Engineer: What are the target and the starting antibody?

Analyst: The target is a bacterial cupin type-2 domain-containing protein. The binder is an antibody Fv, a heavy-chain variable domain paired with a light-chain one, and residues are numbered sequentially along each chain.

Target: MQQPDSSAVVRLGGIELTFLVDETQGSGDLVIFEFLVQPGARVPEPHYHRAVDEFVYGLEGTLTSTVNGEAHELKAGESLMIPRGVKHHHANLHDAPAKALVTLNPGSIGKRYFEEVREAMSDGPPDRTRIIEIMARYELVVL

Starting design: VH: QVQLLESGAELARPGASVKLSCKASGYTFTDFNMQWVRQRPGQGLEWIGAIDPKIGKARYSQKFKGKATLTADTSSSTASMQLSSLASEDSAVYYCARDDPEGYYWGQGTSVTVSS VL: DIQMTQSPSSLSASLGGKVTITCKANQDIFFSLAWYQHKPGKGPRLLIYYADLLQSGISSRFSGSGSGRDYSFSISNLEPEDAATYYCLQEFLYPYTFGGGTKLEIK

Modelled complex:
């Protein structure tokens, strides 16, 4: 049984990812992280994954997820399957922190992707163009 | 290479129904949603609805619920829109369009004229 | 449904000038906004997608900006072919919605 240490944590503004499995472990086919989203925070801009399926399982609070043009309020014990090619977005539009378990298969969108995004944000206000360029390299396609 | 070919102009009487078609070529039909838009003479563009051709699920703006019915035939790569209970205000040019940021493709438009 | 308020509804401008058109949504749309040019007898033409990304083959005289609920579109160095009606379209949530349009006349 493994417990995450501080090196497994990536913080992006009001979002914290705690990697339980990253792309360097096992066959590299699976990435799993806990996804903590503070009130008013949101993930990257609406996009789809060209090659990676995403599964989201609610742990605490309510995460507002848009999938294929429809909004879902994901609560503890509820889940969303987001196949590759499907446009999606996650945000916390509520007053309390939201937490979900996220799996990505295959692991080509892994901890390194989120670390690159964090590095792009470290020099002041986020450069939207630079973030979109990083997303493109990991086959996250903006719409 | 990507082409959306819409059916020909329609002349209809009030109360009738028409079915407009949009035949897609040059891409995998089921990979993208197909949307429909109209423009009445002297009016702005109106979004009607979209269909996911992989599963046949359609979405409509509130104004067009009950007016428009969207379908998709994957064997012929054809999206269709049926307009029912036609009235003079349904006279417009109707467009199909592929819902895709990599290259937006629009049909040439189908004119529907409803006259008494 | 998401409502888009586009302004102005019409404007007139001189060749070589610059115009700016705005769209305001009634909720955050997270940059999911496109700008279209529409001329009579032709299908709509995509100019800008994702709020500020220029579509392939479109002149850099066209630009977009904005975030959240508030978005802008500009045409610089106006040319005669820019006379058209321009529309924003939000593409965040179904049903998608157009702004009311802006008719641009070139003097």
């Amino acid at each position: 049984m493994q417990q995450p240490d501080s090196s497994a944590v990536v913080r992006l503004g009001g979002i914290e990812l705690t990697f339980l499995v990253d792309e360097t472990q096992g066959s590299g086919d699976l990435v799993i992280f806990e996804f903590l989203v503070q009130p008013g925070a949101r993930v990257p801009e609406p996009h789809y994954h060209r090659a990676v399926d995403e599964f989201v399982y609610g742990l605490e609070g309510t995460l507002t997820s848009t999938v294929n043009g429809e909004a879902h309020e994901l609560k503890a014990g509820e889940s969303l399957m987001i196949p590759r090619g499907v446009k999606h977005h996650h945000a916390n539009l509520h007053d309390a922190p939201a937490k979900a378990l996220v799996t990505l298969n295959p692991g080509s969108i892994g901890k390194r992707y989120f670390e690159e995004v964090r590095e792009a944000m470290s020099d002041g206000p986020p450069d939207r163009t630079r973030i979109i360029e990083i997303m493109a390299r990991y086959e996250l396609v903006v719409l | 290479q990507v082409q959306l070919l819409e059916s020909g102009a329609e002349l209809a009487r009030p109360g009738a129904s028409v079915k407009l078609s949009c035949k897609a070529s040059g891409y995998t039909f089921t990979d993208f949603n197909m949307q429909w838009v109209r423009q009445r003479p002297g009016q702005g563009l109106e979004w009607i609805g979209a269909i996911d051709p992989k599963i046949g699920k359609a979405r409509y703006s509130q104004k067009f619920k009950g007016k428009a019915t969207l379908t998709a035939d994957t064997s012929s790569s054809t999206a269709s829109m049926q307009l029912s209970s036609l009235a003079s205000e349904d006279s417009a040019v109707y467009y199909c369009a592929r819902d895709d940021p990599e290259g937006y493709y629009w049909g040439q438009g189908t004119s529907v004229t409803v006259s008494s | 449904d998401i409502q888009m308020t586009q302004s102005p509804s019409s404007l007139s401008a001189s060749l070589g000038g610059k115009v700016t058109i705005t769209c305001k949504a009634n909720q955050d749309i997270f940059f999911s906004l496109a700008w279209y040019q529409h001329k009579p007898g032709k299908g709509p033409r995509l100019l800008i997608y994702y709020a500020d990304l220029l579509q392939s083959g479109i002149s850099s005289r066209f630009s977009g900006s904005g975030s959240g609920r508030d978005y802008s579109f500009s045409i610089s160095n106006l040319e005669p072919e820019d006379a058209a009606t321009y529309y924003c379209l939000q593409e965040f949530l179904y049903p998608y919605t157009f702004g009311g349009g802006t008719k641009l006349e070139i003097k």

Engineer: How does the starting design sit?

Analyst: The light chain covers most of the site. Its Phe30 and Phe92 pack around the target's Pro46 and His89, Asp52 forms a salt bridge with the target's Arg128, and Leu93 rests on the target's Thr66, Glu70 and Ala71. Tyr50 reaches several target residues, from Glu45 to Leu143. The heavy chain adds charge pairs, Arg59 with the target's Glu70 and Glu102 with its Arg50, while Pro101 packs on Leu143. Every pose here, and every gain, loss or tie, is a computational estimate, not a measurement.

Engineer: The first trial pairs two light-chain substitutions, F31Y in CDR-L1 and E91Y in CDR-L3. What do they do to the strength of the complex?

Analyst: They are predicted to strengthen it, so both carry forward. Tyr31 keeps Phe31's packing on the target's Glu45 and Arg128. At 91, the backbone hydrogen bond to the target's Lys87 survives, and the new tyrosine side chain also packs on Leu143 and hydrogen-bonds to its backbone. A likely reason is that an aromatic ring suits greasy Leu143 better than a charged glutamate does, though the pair's gain can't be divided between the two.

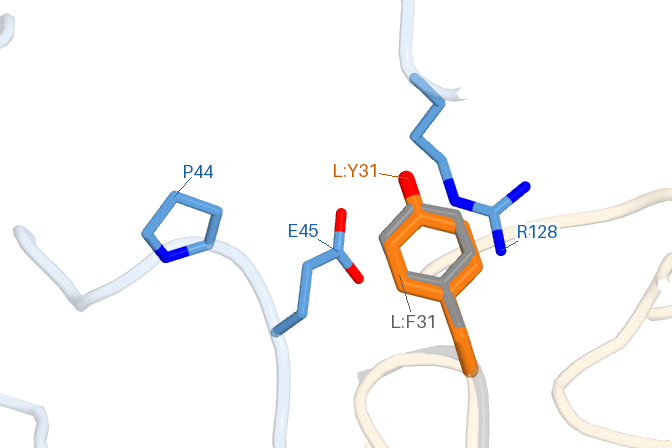
Light-chain F31Y near the target's Pro44, Glu45 and Arg128, with the old side chain gray, the new one orange and the target's residues blue. Only one of the repeated predictions is pictured each time, with dashes for its possible hydrogen bonds; the text goes by what most predictions agree on, which may be fewer bonds.

Engineer: Next, light-chain Y31W and Y91Q together. Do they give better affinity than the running best has?

Analyst: No, poorer affinity is predicted, and the running best stands. Trp31 still packs on the target's Arg128 but trades Glu45 for Arg42. Gln91 keeps only the backbone hydrogen bond to Lys87, and both side-chain contacts with Leu143 disappear. Losing that aromatic contact may be part of the cost, but the trial can't separate it from the effect of the bulkier tryptophan.

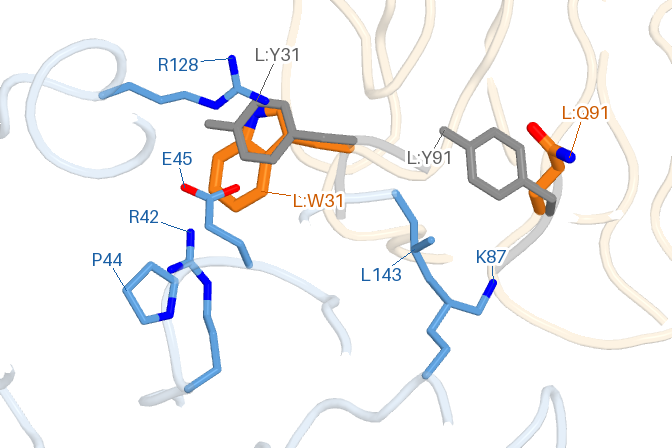
Light-chain Y31W and Y91Q, with the target's Arg42, Glu45, Lys87, Arg128 and Leu143 among the residues drawn.

Engineer: Now heavy-chain K57Y, in CDR-H2, with light-chain L93P, in CDR-L3. In which direction does affinity shift?

Analyst: Downward; affinity likely drops, and by a large margin, so neither is kept. In the running best, heavy-chain Lys57 forms a salt bridge with the target's Glu70, and light-chain Leu93 packs on Thr66, Glu70 and Ala71. The model can't place either replacement with confidence, so their new contacts are unknown. What is clear is that tyrosine carries no positive charge to pair with Glu70, which plausibly hurts.

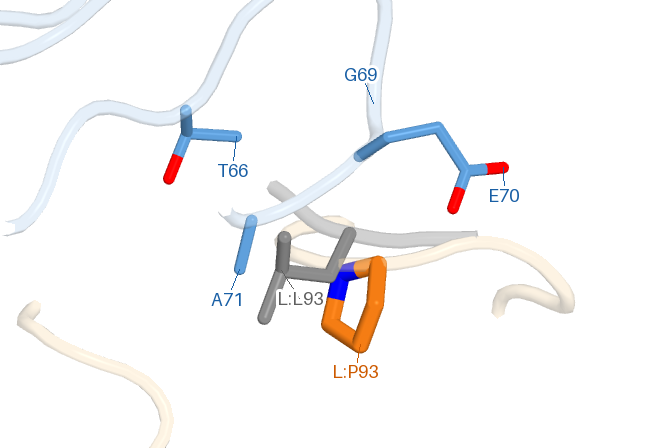
Light-chain L93P beside the target's Thr66, Gly69, Glu70 and Ala71.

Engineer: Heavy-chain N33D, in CDR-H1, comes alone. Does this variant bind the target more tightly than the running best does?

Analyst: Yes, more tightly, by prediction, and Asp33 joins the running best. The contacts don't explain why. Asn33 hydrogen-bonds to the target's Asn68, whereas Asp33 makes only slight contact with it. Two other hydrogen bonds vanish as well, heavy-chain Asp52 to Asn68 and light-chain Tyr96 to Lys87. The result does suggest that the Asn33 bond isn't essential.

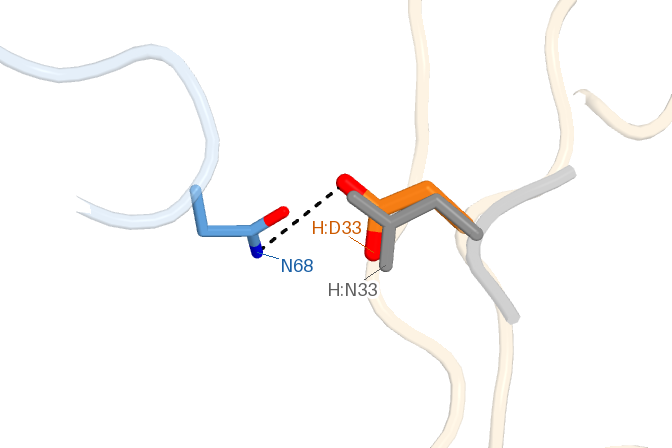
Heavy-chain N33D beside the target's Asn68.

Engineer: What consequence does light-chain F30Y, in CDR-L1, have for binding?

Analyst: None that the predictions can resolve; binding is about unchanged, and Phe30 stays. Either ring packs on the target's Arg42, Pro46 and His89. The tyrosine's extra hydroxyl finds no new partner, which fits a result close to neutral.

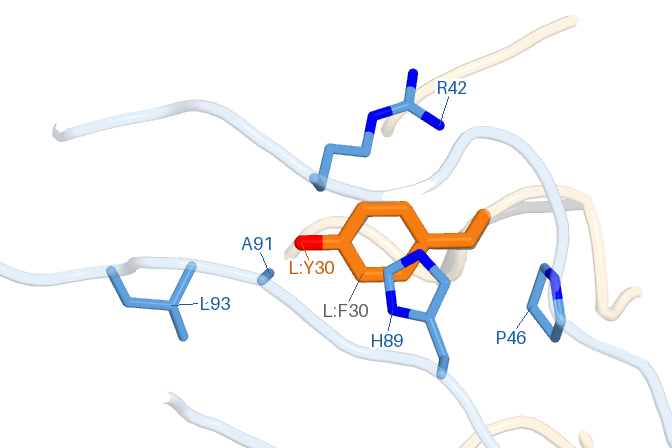
Light-chain F30Y, with the target's Arg42, Pro46 and His89 among the residues drawn.

Engineer: What happens to binding when the binder carries heavy-chain D52Q and light-chain D52R, one in each chain's CDR2?

Analyst: Binding probably deteriorates, and badly, so both aspartates stay. The heavy-chain change looks quiet: Asp52 and Gln52 alike only graze the target's Asn68. On the light chain, Asp52 loses its salt bridge with Arg128, and Arg52 hydrogen-bonds to Thr129 instead. Tyr31 gains a hydrogen bond to Arg128, evidently too little to compensate. Swapping a negative charge for a positive one beside an arginine is the likelier culprit, though the trial doesn't isolate it.

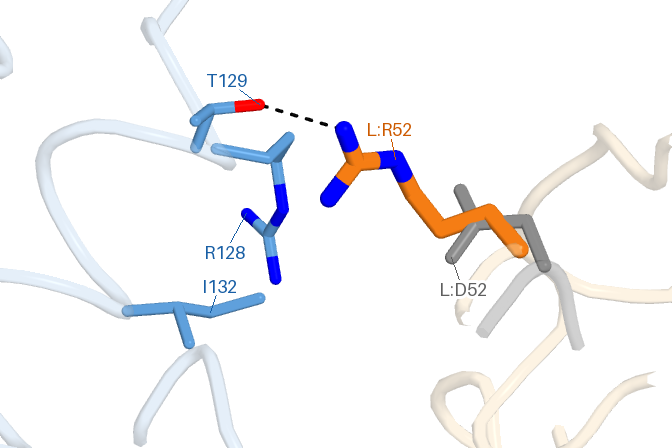
Light-chain D52R beside the target's Arg128, Thr129 and Ile132.

Engineer: Light-chain D52L with light-chain L93S: what do they do to the strength of the complex?

Analyst: They are expected to weaken it greatly, and the running best is kept. Leu52 can't form a salt bridge and scarcely meets the target's Arg128. Ser93 gives up Leu93's packing on Glu70 and Ala71 for faint contact with Thr66 and Gly69. Nearby, Tyr50 also loses its hydrogen bond to Glu45 and its packing on Pro46. Missing charge at 52 and missing greasy surface at 93 are both plausible causes.

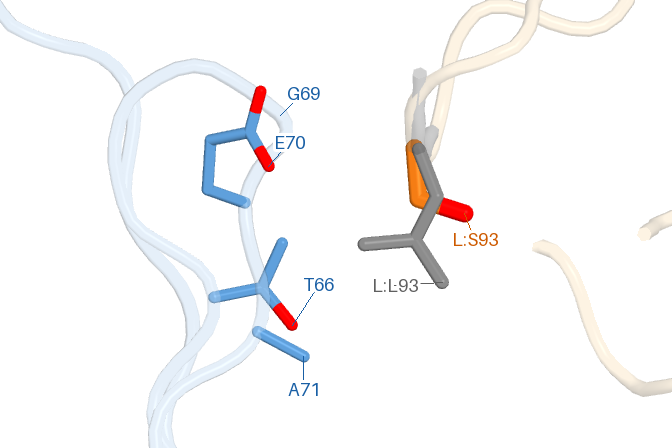
Light-chain L93S beside the target's Thr66, Gly69, Glu70 and Ala71.

Engineer: Heavy-chain P101W, in CDR-H3. Does it give better affinity than the running best has?

Analyst: No, poorer affinity is predicted, so Pro101 remains. Proline packs on the target's Tyr48, Val141 and Leu143. Tryptophan holds on to Tyr48 and Leu143, adds a hydrogen bond to Tyr48 and reaches Gly85, but leaves Val141. On paper that is no poorer a set of contacts, so they don't explain the loss; the much larger side chain may simply fit less comfortably.

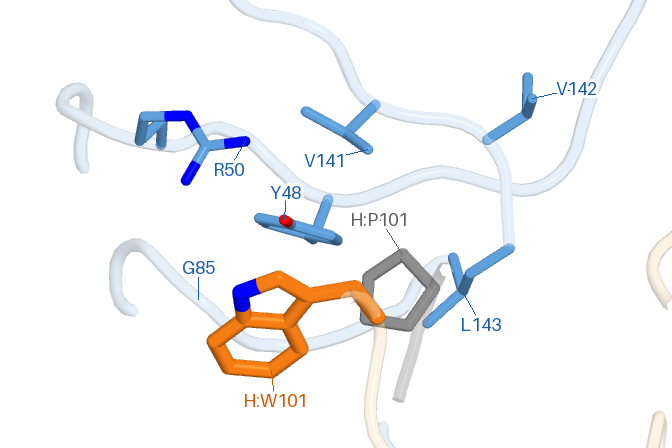
Heavy-chain P101W, with the target's Tyr48, Gly85, Val141 and Leu143 among the residues drawn.

Engineer: Heavy-chain Y104F, also in CDR-H3. Which way does affinity shift?

Analyst: Neither direction; affinity likely stays about the same, and Tyr104 is retained. Neither side chain holds a steady contact with the target, so removing a hydroxyl here should matter little. Light-chain Ser32 picks up a hydrogen bond to the target's Lys87, without a visible benefit.

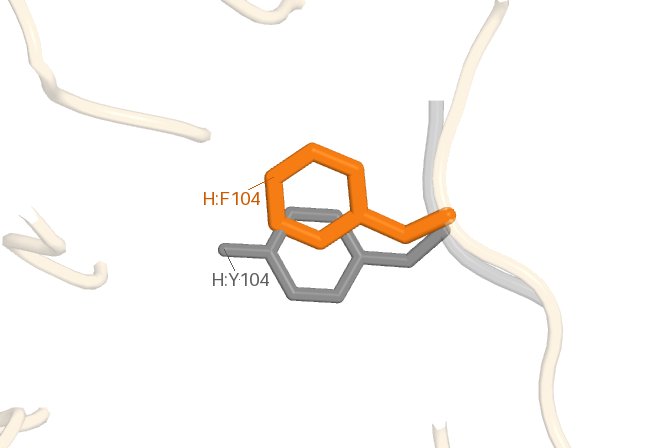
Heavy-chain Y104F, with no target residue close enough to be drawn.

Engineer: Light-chain D28E, in CDR-L1, with light-chain L93F. Does this variant bind more tightly than the running best does?

Analyst: No, less tightly, and the predicted drop is large; neither is adopted. Glu28 keeps Asp28's negative charge and its salt bridge with the target's Arg42. Phe93 shifts the packing from Glu70 and Ala71 to Thr66. That makes the bulkier residue at 93 the likelier problem, though the pair was never split.

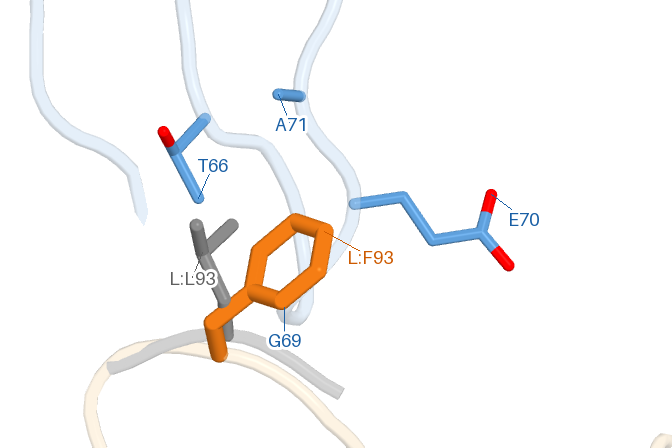
Light-chain L93F beside the target's Thr66, Gly69, Glu70 and Ala71.

Engineer: What consequence do heavy-chain P101E and light-chain F30L have for binding?

Analyst: Binding becomes much weaker in the predictions, so Pro101 and Phe30 both stay. Pro101 packs on the target's Tyr48, Val141 and Leu143, and Phe30 on Arg42, Pro46 and His89. Neither replacement settles into a confident position. A charged glutamate is a poor match for a largely greasy patch, and leucine lacks the aromatic ring that both Phe30 and Tyr30 offer. Either could contribute.

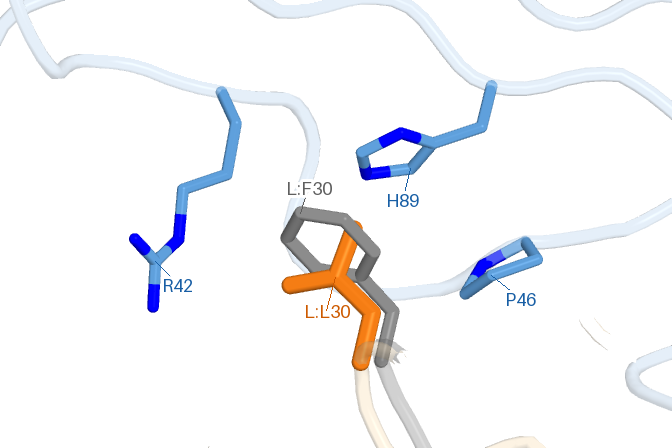
Light-chain F30L laid onto the earlier design's pose, beside the target's Arg42, Pro46 and His89.

Engineer: Heavy-chain P101N with light-chain L93F. What happens to binding?

Analyst: Binding probably deteriorates, again by a large margin, and the running best holds. Asn101 retains packing on the target's Leu143 but loses Tyr48 and Val141. Phe93 once more trades Glu70 and Ala71 for Thr66. A polar side chain at 101 and a bulky ring at 93 both look unfavorable, with no way to apportion the loss.

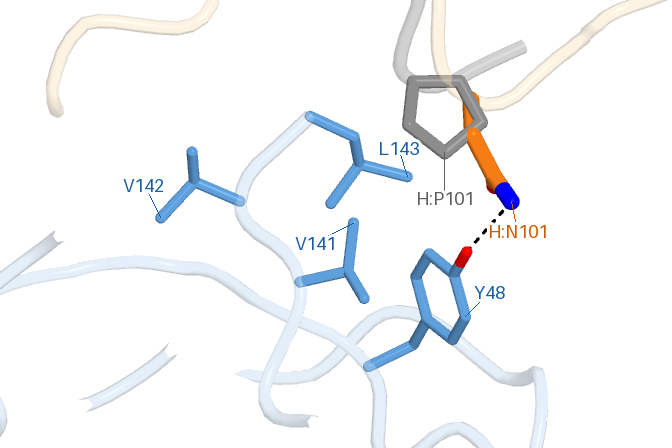
Heavy-chain P101N beside the target's Tyr48, Val141, Val142 and Leu143.

Engineer: Light-chain Y50A, in CDR-L2, with light-chain L93I. What do they do to the strength of the complex?

Analyst: They are predicted to strengthen it, and both carry forward. Tyr50 gives up a hydrogen bond to the target's Glu45 and packing on Glu45, Pro46, Val142 and Leu143. Ala50 offers just a backbone hydrogen bond to Arg128, while the neighboring framework residue Tyr49 now packs on Leu143. Ile93 stays greasy and keeps Ala71 but not Glu70. Counting contacts would not foretell this gain; perhaps the large Tyr50 isn't worth its bulk. The credit belongs to the pair.

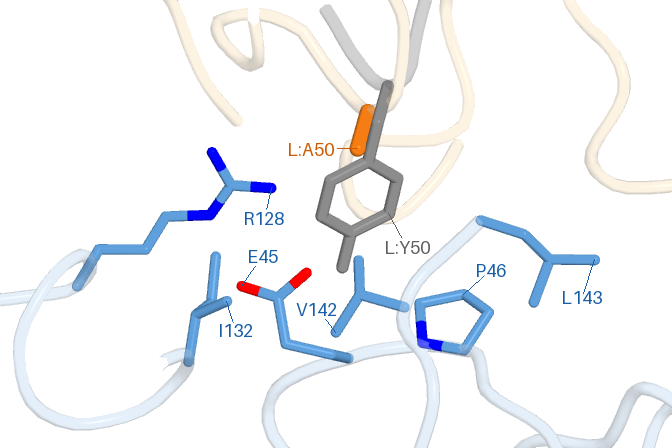
Light-chain Y50A, with the target's Glu45, Pro46, Arg128 and Leu143 among the residues drawn.

Engineer: Heavy-chain D33N and light-chain I93L restore two earlier residues. Do they give better affinity than the running best has?

Analyst: No, about equal affinity is predicted, so Asp33 and Ile93 stay. Asn33 regains its hydrogen bond to the target's Asn68, and Leu93 again packs on Thr66, Glu70 and Ala71. Light-chain Tyr94 and Tyr96 also regain contacts, with Asn68 and Lys87. All that yields no net gain, though opposing effects could be hidden in the pair.

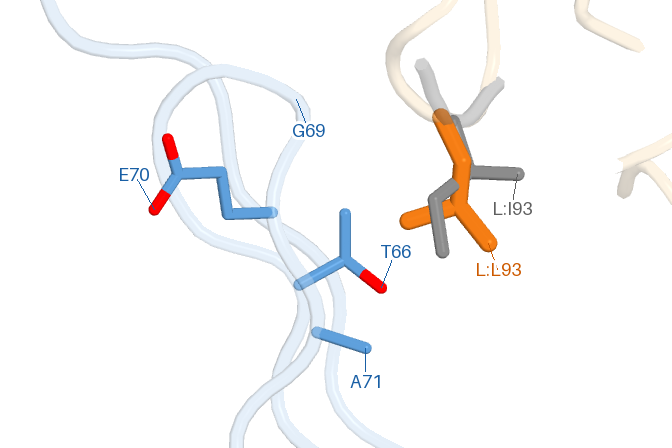
Light-chain I93L beside the target's Thr66, Gly69, Glu70 and Ala71.

Engineer: Last, light-chain D52R with light-chain Y96F, in CDR-L3. Which way does affinity shift?

Analyst: Downward; affinity likely drops sharply, and neither is kept. Arg52 packs against the target's Arg128 and hydrogen-bonds to Thr129, but like charges now sit close together where a salt bridge was. Tyr96 only brushes Lys87 to begin with, and Phe96 has no steady contact. Charge repulsion at 52 is the likelier cause.

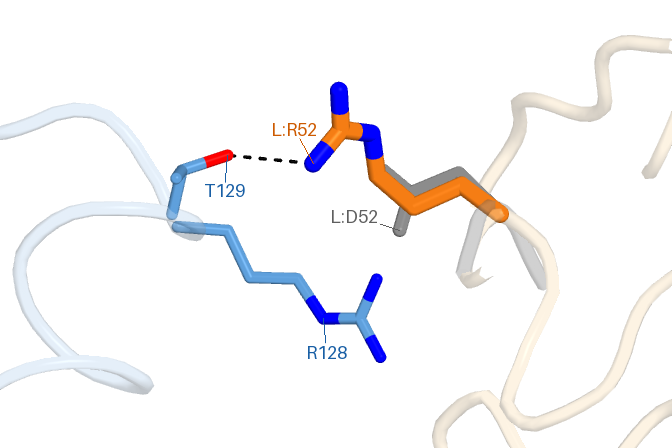
Light-chain D52R beside the target's Arg128 and Thr129.

Engineer: So which design finishes best?

Analyst: The one carrying heavy-chain N33D and light-chain F31Y, Y50A, E91Y and L93I. It is predicted to be far better than the start, with a confident modelled interface, but whether it really binds is unknown.

Final design: VH: QVQLLESGAELARPGASVKLSCKASGYTFTDFDMQWVRQRPGQGLEWIGAIDPKIGKARYSQKFKGKATLTADTSSSTASMQLSSLASEDSAVYYCARDDPEGYYWGQGTSVTVSS VL: DIQMTQSPSSLSASLGGKVTITCKANQDIFYSLAWYQHKPGKGPRLLIYAADLLQSGISSRFSGSGSGRDYSFSISNLEPEDAATYYCLQYFIYPYTFGGGTKLEIK

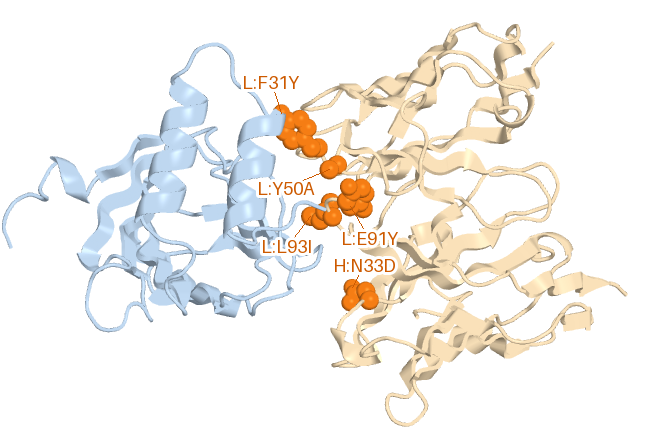
The whole final complex, with the target pale blue, the binder pale orange and the side chains that differ from the start shown as orange spheres.

Engineer: What does this target want from a binder?

Analyst: The predictions favor a light chain that supplies both charge and greasy surface. Position 52 should be negative to pair with the target's Arg128; arginine and leucine there both accompany large losses, though always beside another change. Position 30 favors an aromatic ring against Pro46 and His89, and tyrosine at 91 seems to suit Leu143. Position 93 favors leucine or isoleucine over proline, serine or phenylalanine, again judged only from paired substitutions. Position 50 appears to tolerate a small residue.

On the heavy chain, proline at 101 is favored: tryptophan alone costs affinity, and glutamate and asparagine appear only in much weaker pairs. Positive residues at 57 and 59 match the target's Glu70, and negative Glu102 matches Arg50. Position 33 accepts aspartate, which helps when tried alone. The broader lesson is to match charge and size first, and not to assume that more contacts mean tighter predicted binding.